# Designing a nanobody against a lipoyl-binding domain

How does a binder grip a surface made largely of alanine, proline, leucine and isoleucine? These side chains offer no hydrogen bonds, so recognition must rely heavily on shape, while also accommodating a charged lysine. That is the problem posed by this site on our target, a lipoyl-binding domain-containing protein.

Here is the target: MVVRAKIRKIFMPALSSTMTEGKIVSWTAAEGDRVSKEDAVVVVESDKADMDVETFHDGIVAAVLVPAGESAPVGAPIALLAESEEEV

And here is the starting nanobody: QLQLVESGGGLVQPGGSLRLSCEASGSISGIIYMAWYRQAPGKQRELVAWILSDGLLGYADSVKGRFTISRDNAKNTVYLQMNSLRPEDTAIYYCAAFQYLRGGGQLHWGKGTPVTVSS

Folding the sequences together gives this model.
Amino acid sequence: MVVRAKIRKIFMPALSSTMTEGKIVSWTAAEGDRVSKEDAVVVVESDKADMDVETFHDGIVAAVLVPAGESAPVGAPIALLAESEEEV
Amino acid sequence: QLQLVESGGGLVQPGGSLRLSCEASGSISGIIYMAWYRQAPGKQRELVAWILSDGLLGYADSVKGRFTISRDNAKNTVYLQMNSLRPEDTAIYYCAAFQYLRGGGQLHWGKGTPVTVSS
Repeated sequence: MVVRAKIRKIFMPALSSTMTEGKIVSWTAAEGDRVSKEDAVVVVESDKADMDVETFHDGIVAAVLVPAGESAPVGAPIALLAESEEEV
Repeated sequence: QLQLVESGGGLVQPGGSLRLSCEASGSISGIIYMAWYRQAPGKQRELVAWILSDGLLGYADSVKGRFTISRDNAKNTVYLQMNSLRPEDTAIYYCAAFQYLRGGGQLHWGKGTPVTVSS
């Protein structure tokens, strides 16, 4: 059976009410890794501490859009997740 | 292979405008994300504006209201209209595209186009 992947976005979360952007400390999951719902995938620096960010979906990490050491605004896509393997 | 070519950078006075273009060529199927990043001297590269194939787009707070990202699908080109430019917008601007095809995906980068905002 051939299943076309549904692409989900992992967004930079608002870890505090005043946060407008975050810095990627490290990626826990790499492109090509299979992850499950609620797995930690990235560590983001907040104003208080580094925080794990979890995926809301199962899938394969299809893209890392913001590398470790770089910043992105809250609400920006920082990774793409393919919910199913695309090929048979 | 997918190639990205930026153009439109240059020297401009504060308050001026520039329009950057990024043309995608070669193997262009499966592009689902295009974006502009910038890197100022001595700073880390930052995401500035993005557009997804489903129409979602957005901007860094530092450029909201001044920059507009748009896409011409017929030309496989993404634009960044930059208005009300400030010295802090000085950077090398990079186009990026994520291409997702059978067997996986890849983020592709252009070589960058420099923008200098100075009086």

Every structure and binding outcome I describe is computed, not measured. Numbering runs sequentially along each chain and follows no antibody scheme, and residues belong to the binder unless I assign them to the target. Each design is made from the best one so far, which I call the baseline.

1. We begin in CDR2, the second binding loop, with p.Leu52Phe. The leucine rests against target Lys9. In the prediction, this substitution renders the binder stickier toward the target, and it enters the baseline. Phe52 keeps the lysine contact and also reaches target Pro77 and Leu80, so the ring probably covers nonpolar surface that leucine leaves open.

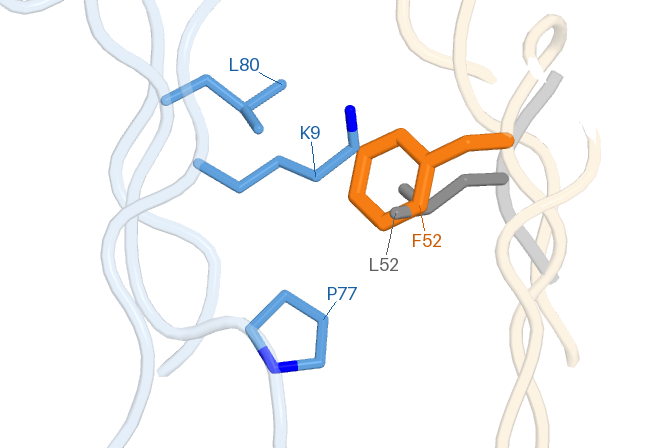
The p.Leu52Phe substitution, with the old side chain in gray, the new one in orange, and target Lys9, Pro77 and Leu80 in blue. Dashes in these pictures mark polar contacts in a single prediction; the text goes by what most predictions agree on, which may be fewer bonds.

2. In CDR3, p.Phe98Trp replaces a ring that lies over target Ala62, Ala63 and Leu80. Predicted affinity turns out higher, and we carry the tryptophan forward. It touches the same residues, and my inference is that a broader ring covers the low surface of the alanines more fully.

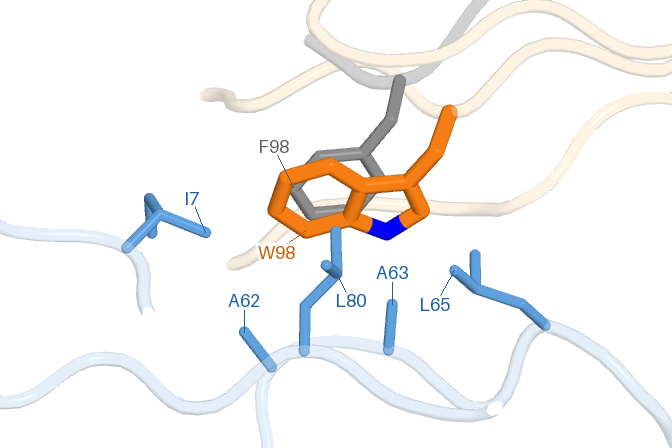
The p.Phe98Trp substitution beside target Ile7, Ala62, Ala63, Leu65 and Leu80.

3. In CDR1, p.Tyr33Ile changes a tyrosine that leans on target Leu65. Binding is expected to fall far below the baseline. The variant has no reliable placement on the target, so I have no new contacts to interpret. Perhaps a short, branched side chain cannot stand in for the flat ring.

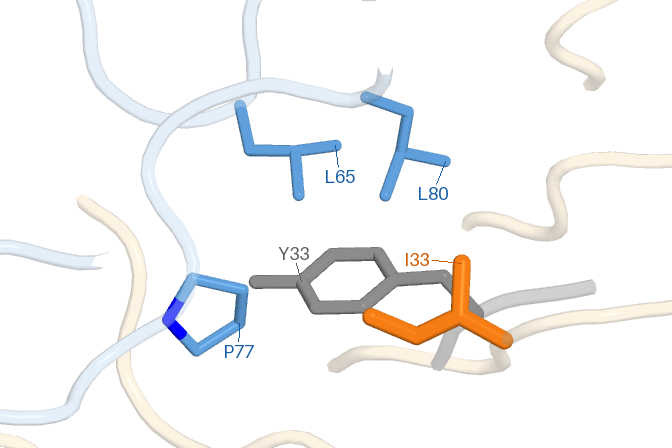
The p.Tyr33Ile substitution near target Leu65, Pro77 and Leu80.

4. With p.Tyr33Trp, the same neighbor of target Leu65 becomes a larger aromatic. The computed result is a large loss relative to the baseline. The binding geometry is again uncertain. Aromatic character alone seems insufficient, and tyrosine's dimensions or its hydroxyl may matter.

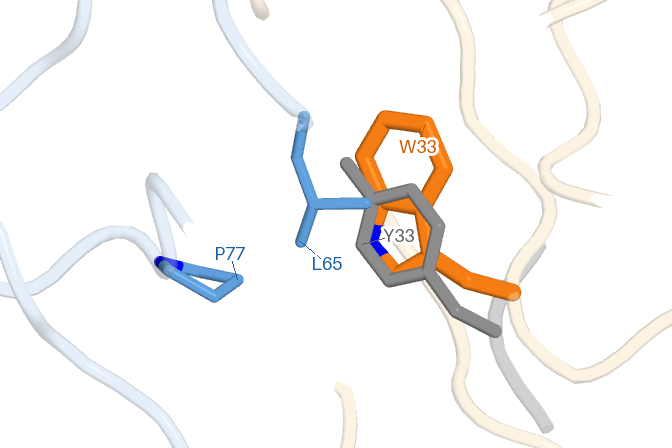
The p.Tyr33Trp substitution with target Leu65 and Pro77.

5. Back in CDR2, p.Asp54Ser changes the aspartate that forms a salt bridge with target Lys9. The way I read the prediction, this is a major loss for binding. No dependable complex emerges. Serine is neutral and shorter, so the missing charge pair is the likely cause.

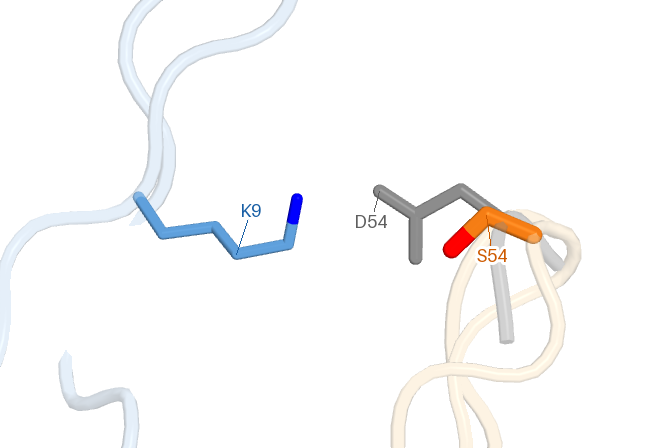
The p.Asp54Ser variant laid onto the baseline pose, beside target Lys9.

6. Now consider p.Tyr33Phe + p.Phe52Ile. Tyr33 touches target Leu65, while Phe52 meets target Lys9, Pro77 and Leu80. The pair is predicted to leave the binder much less able to bind. Its position on the target is unresolved, and I cannot separate the effect of losing the hydroxyl at 33 from that of losing the ring at 52.

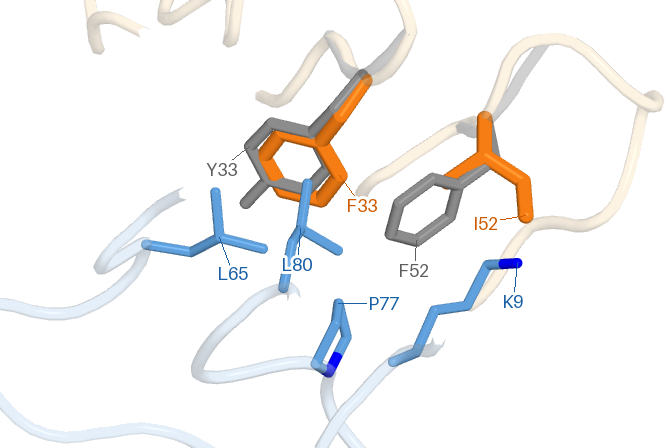
The p.Tyr33Phe + p.Phe52Ile variant overlaid on the baseline pose, with target Lys9, Leu65, Pro77 and Leu80.

7. The substitution p.Trp50Leu concerns a CDR2 tryptophan spread across target Pro73, Gly75, Ala76 and Pro77. As modelled, it makes the binder far less sticky. No clear docking arrangement appears. Glycine, alanine and proline can let a broad ring lie close to the backbone, and leucine probably cannot cover the same area.

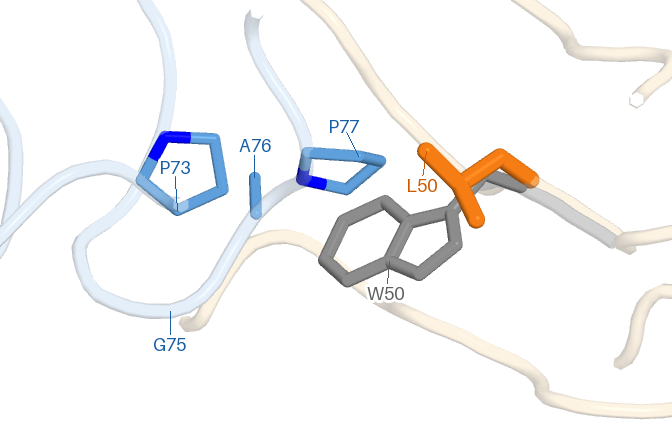
The p.Trp50Leu variant laid onto the baseline pose, with target Pro73, Gly75, Ala76 and Pro77.

8. In p.Trp50Tyr + p.Leu107Val, that tryptophan on the target's proline-rich stretch changes along with a CDR3 leucine that touches target Leu65. Computed affinity comes out much lower. The contacts cannot be assigned with confidence. Both side chains shrink, and either or both could be responsible.

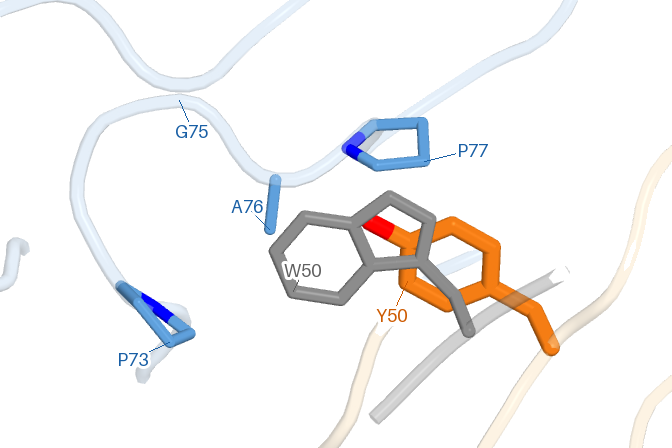
The p.Trp50Tyr substitution from this pair, with target Pro73, Gly75, Ala76 and Pro77.

9. Next, p.Phe52Asp puts a negative charge where the ring meets target Lys9, Pro77 and Leu80. Binding is expected to decrease sharply. The model offers no trustworthy complex. Although aspartate could in principle pair with the lysine, it is probably a poor partner for the nonpolar proline and leucine.

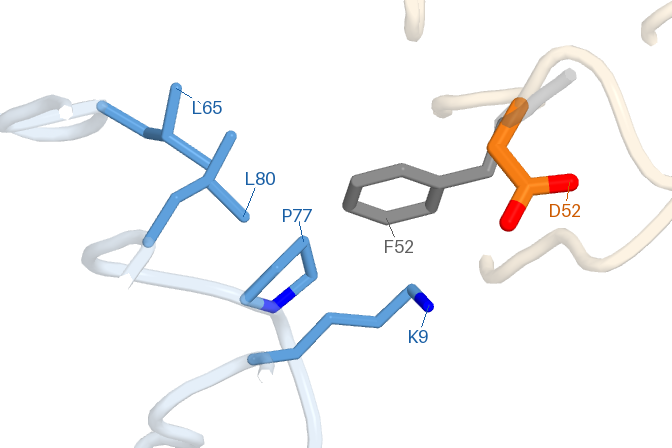
The p.Phe52Asp variant overlaid on the baseline pose, near target Lys9, Leu65, Pro77 and Leu80.

10. With p.Phe52Ala, a methyl group replaces the same ring against target Lys9, Pro77 and Leu80. The predicted result is a heavy loss relative to the baseline. This variant also lacks a settled placement. Since alanine adds no charge, the result suggests that filling this space matters in itself.

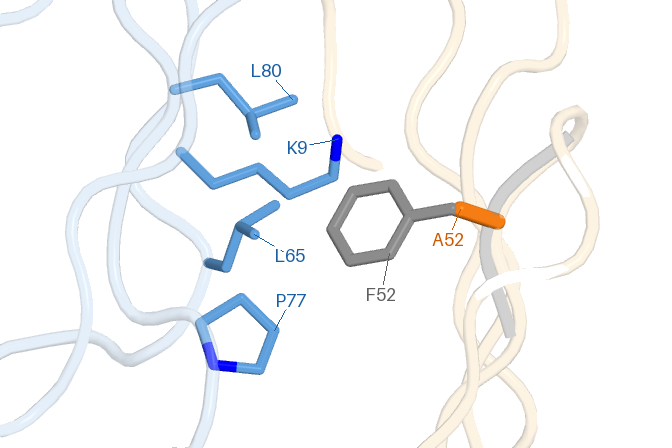
The p.Phe52Ala variant laid onto the baseline pose, near target Lys9, Leu65, Pro77 and Leu80.

11. We return to the tryptophan over target Pro73, Gly75, Ala76 and Pro77 with p.Trp50Val. As I see it, the model points to a severe loss for binding. It cannot place the binder reliably. Valine, like leucine, is hydrophobic, so the position appears to need breadth as well.

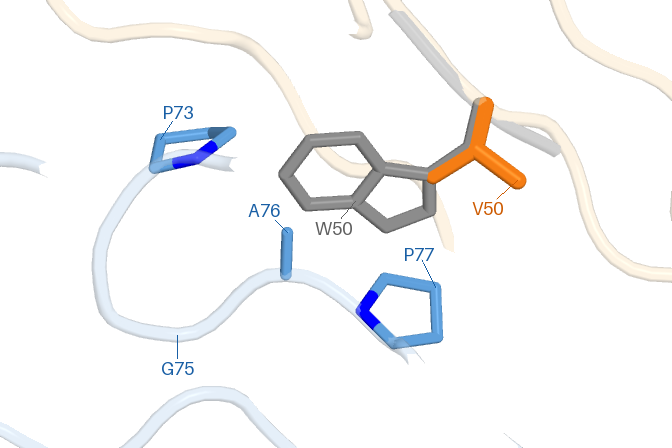
The p.Trp50Val variant overlaid on the baseline pose, with target Pro73, Gly75, Ala76 and Pro77.

12. In CDR3, p.Gly104Arg replaces a glycine that has no lasting contact with the target. This variant is predicted to be better able to bind, and it becomes the baseline. The arginine makes no steady contact either, but the interface shifts elsewhere. Tyr33 gains target Pro77, and Trp98 gains target Ile7. Trp50 leaves target Pro73, Tyr37 loses its hydrogen bond to the backbone of target Leu65, and Glu46 no longer sits near the like charge of target Glu21. Replacing a flexible glycine may reshape the loop and reseat the binder, though that explanation is indirect.

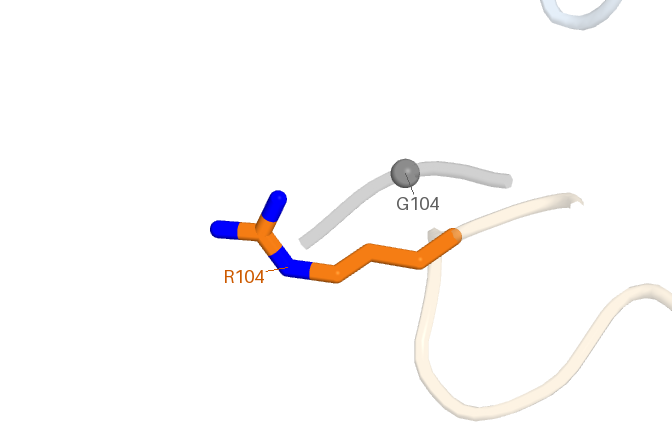
The p.Gly104Arg substitution, with no target residue close enough to be drawn.

13. The design p.Ile32Val + p.Met34Ser alters CDR1, where Ile32 touches target Ile7 and Met34 has no consistent partner on the target. In the model, the pair renders the binder stickier, and both substitutions join the baseline. Val32 still touches target Ile7, and Ser34 remains without a steady contact. The contacts do not explain the gain, and neither substitution can take the credit alone.

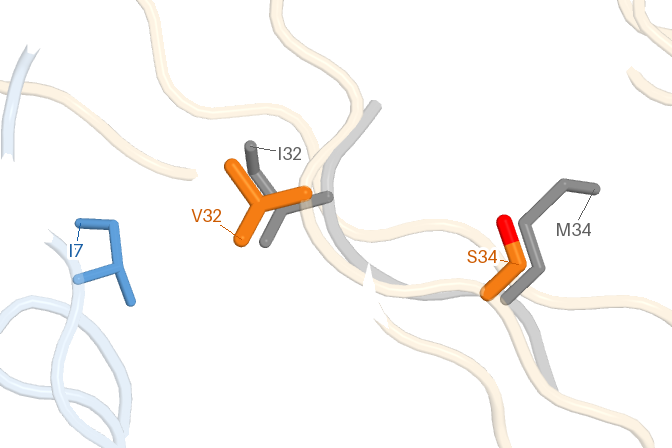
The p.Ile32Val + p.Met34Ser substitutions with target Ile7.

14. With p.Trp98Phe, the starting residue returns where tryptophan now covers target Ile7, Ala62, Ala63 and Leu80. Predicted affinity turns out far lower, so Trp98 stays. Phenylalanine keeps the alanines and leucine but misses target Ile7. Elsewhere, Leu56 picks up target Lys9, while Leu47 loses target Pro73 and Asp61 loses target Thr20. As in design 2, the larger ring seems to span this patch better, and it may also help seat the framework.

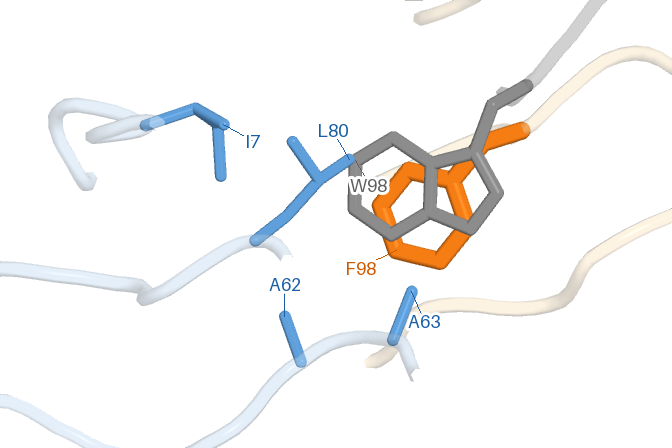
The p.Trp98Phe substitution beside target Ile7, Ala62, Ala63 and Leu80.

15. Now take p.Tyr33Val + p.Trp50Val. In the baseline, Tyr33 contacts target Leu65 and Pro77, and Trp50 lies on target Gly75, Ala76 and Pro77. Binding is expected to drop steeply. No convincing complex forms in the model. Valine at 50 fares badly alone in design 11, so we learn little about valine at 33.

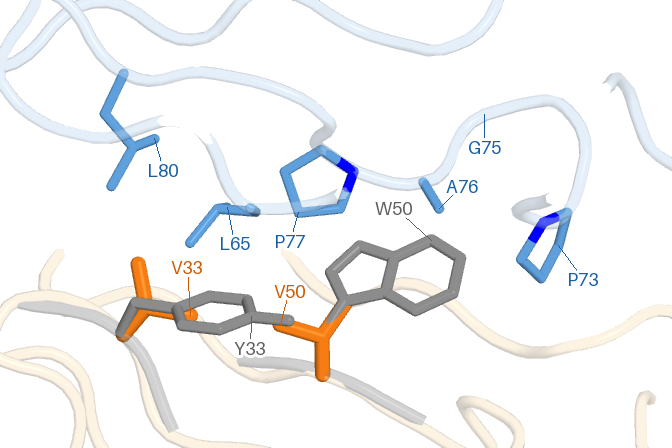
The p.Tyr33Val + p.Trp50Val variant laid onto the baseline pose, with target Leu65, Pro73, Gly75, Ala76, Pro77 and Leu80.

16. The substitution p.Phe52Tyr adds a hydroxyl to the ring that sits against target Lys9, Pro77 and Leu80. For computed binding, the result is a large loss relative to the baseline. The new contacts are uncertain. I suspect that the hydroxyl lacks room, or would be buried without a hydrogen-bond partner.

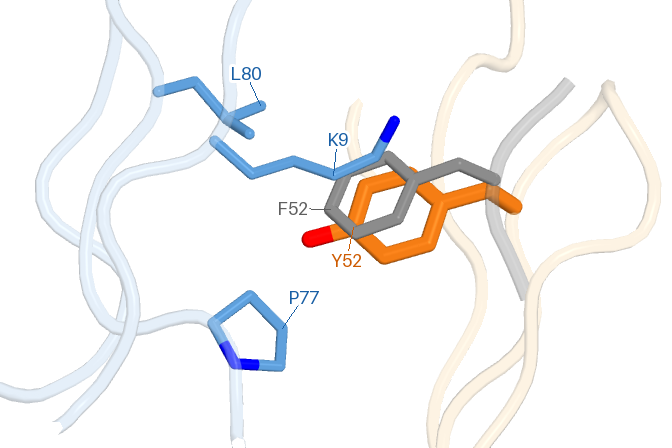
The p.Phe52Tyr substitution with target Lys9, Pro77 and Leu80.

17. In p.Phe52Trp, a double ring takes over the place beside target Lys9, Pro77 and Leu80. My reading of the prediction is a major loss for binding. The binder finds no well-defined orientation. Tryptophan may be too bulky for a space that accommodates phenylalanine.

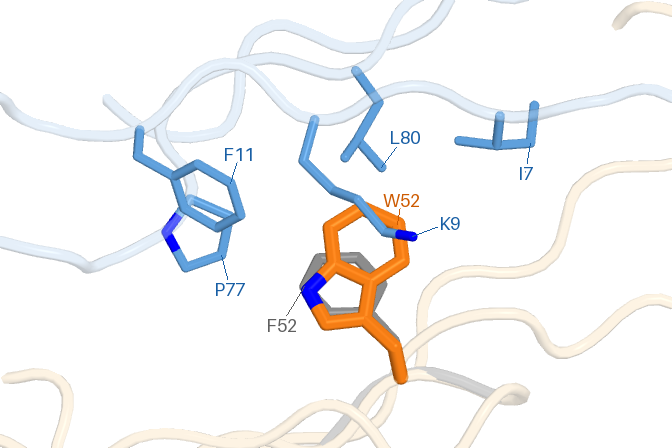
The p.Phe52Trp variant overlaid on the baseline pose, with target Ile7, Lys9, Phe11, Pro77 and Leu80.

18. With p.Phe52Gln, a flexible amide replaces the ring touching target Lys9, Pro77 and Leu80. This is expected to leave the binder far less able to bind, so Phe52 remains. The modelled complex is too uncertain to interpret. Glutamine has reach, but probably lacks the nonpolar surface that this spot favors.

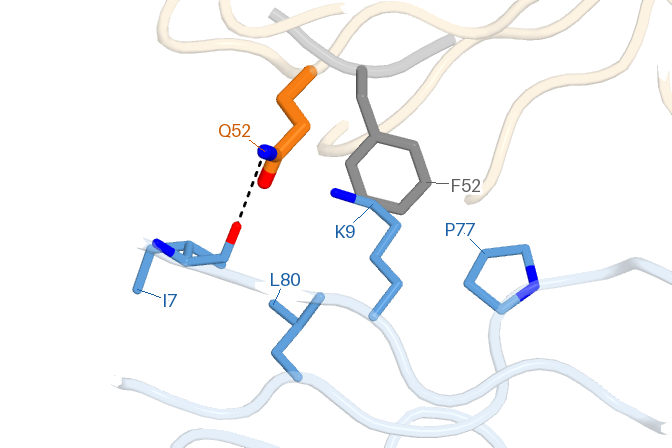
The p.Phe52Gln substitution near target Ile7, Lys9, Pro77 and Leu80.

The best overall is design 13, which carries p.Ile32Val + p.Met34Ser + p.Leu52Phe + p.Phe98Trp + p.Gly104Arg. It is predicted to bind far better than the starting nanobody, and its interface is modelled with confidence.

Here is its sequence: QLQLVESGGGLVQPGGSLRLSCEASGSISGIVYSAWYRQAPGKQRELVAWIFSDGLLGYADSVKGRFTISRDNAKNTVYLQMNSLRPEDTAIYYCAAWQYLRGRGQLHWGKGTPVTVSS

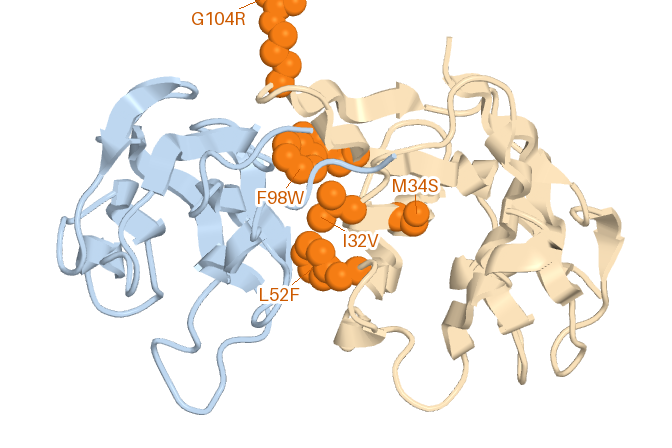
The whole final complex, with the target in pale blue, the binder in pale orange, and side chains that differ from the start as orange spheres.

So what does this target want from a binder? The predictions favor aromatic rings, each sized to its own nonpolar patch. They prefer tryptophan at 98, across target Ile7, Ala62, Ala63 and Leu80, and at 50, over target Gly75, Ala76 and Pro77. At 33 they favor tyrosine, against target Leu65 and Pro77. At 52 they favor phenylalanine, which meets target Lys9, Pro77 and Leu80 while Asp54 pairs with that lysine's charge.

Around this core, Val32 touches target Ile7, Leu56 meets target Phe11, and Tyr100 covers target Ala5, Ile7, Ala62 and Ala82. Framework residues Leu47, Ala60 and Asp61 also contact the target, although no design tests any of these surrounding positions alone. Arg104 and the pairing of Val32 with Ser34 are favored too, without making new contacts of their own.

The predictions argue against replacing the rings at 33 and 50 with smaller aliphatic side chains, enlarging the ring at 33, shrinking the one at 98, or giving up the charge at 54. At 52, leucine is workable, but tiny, polar, charged and larger replacements all fare badly in the models, even one that differs from phenylalanine by only a hydroxyl.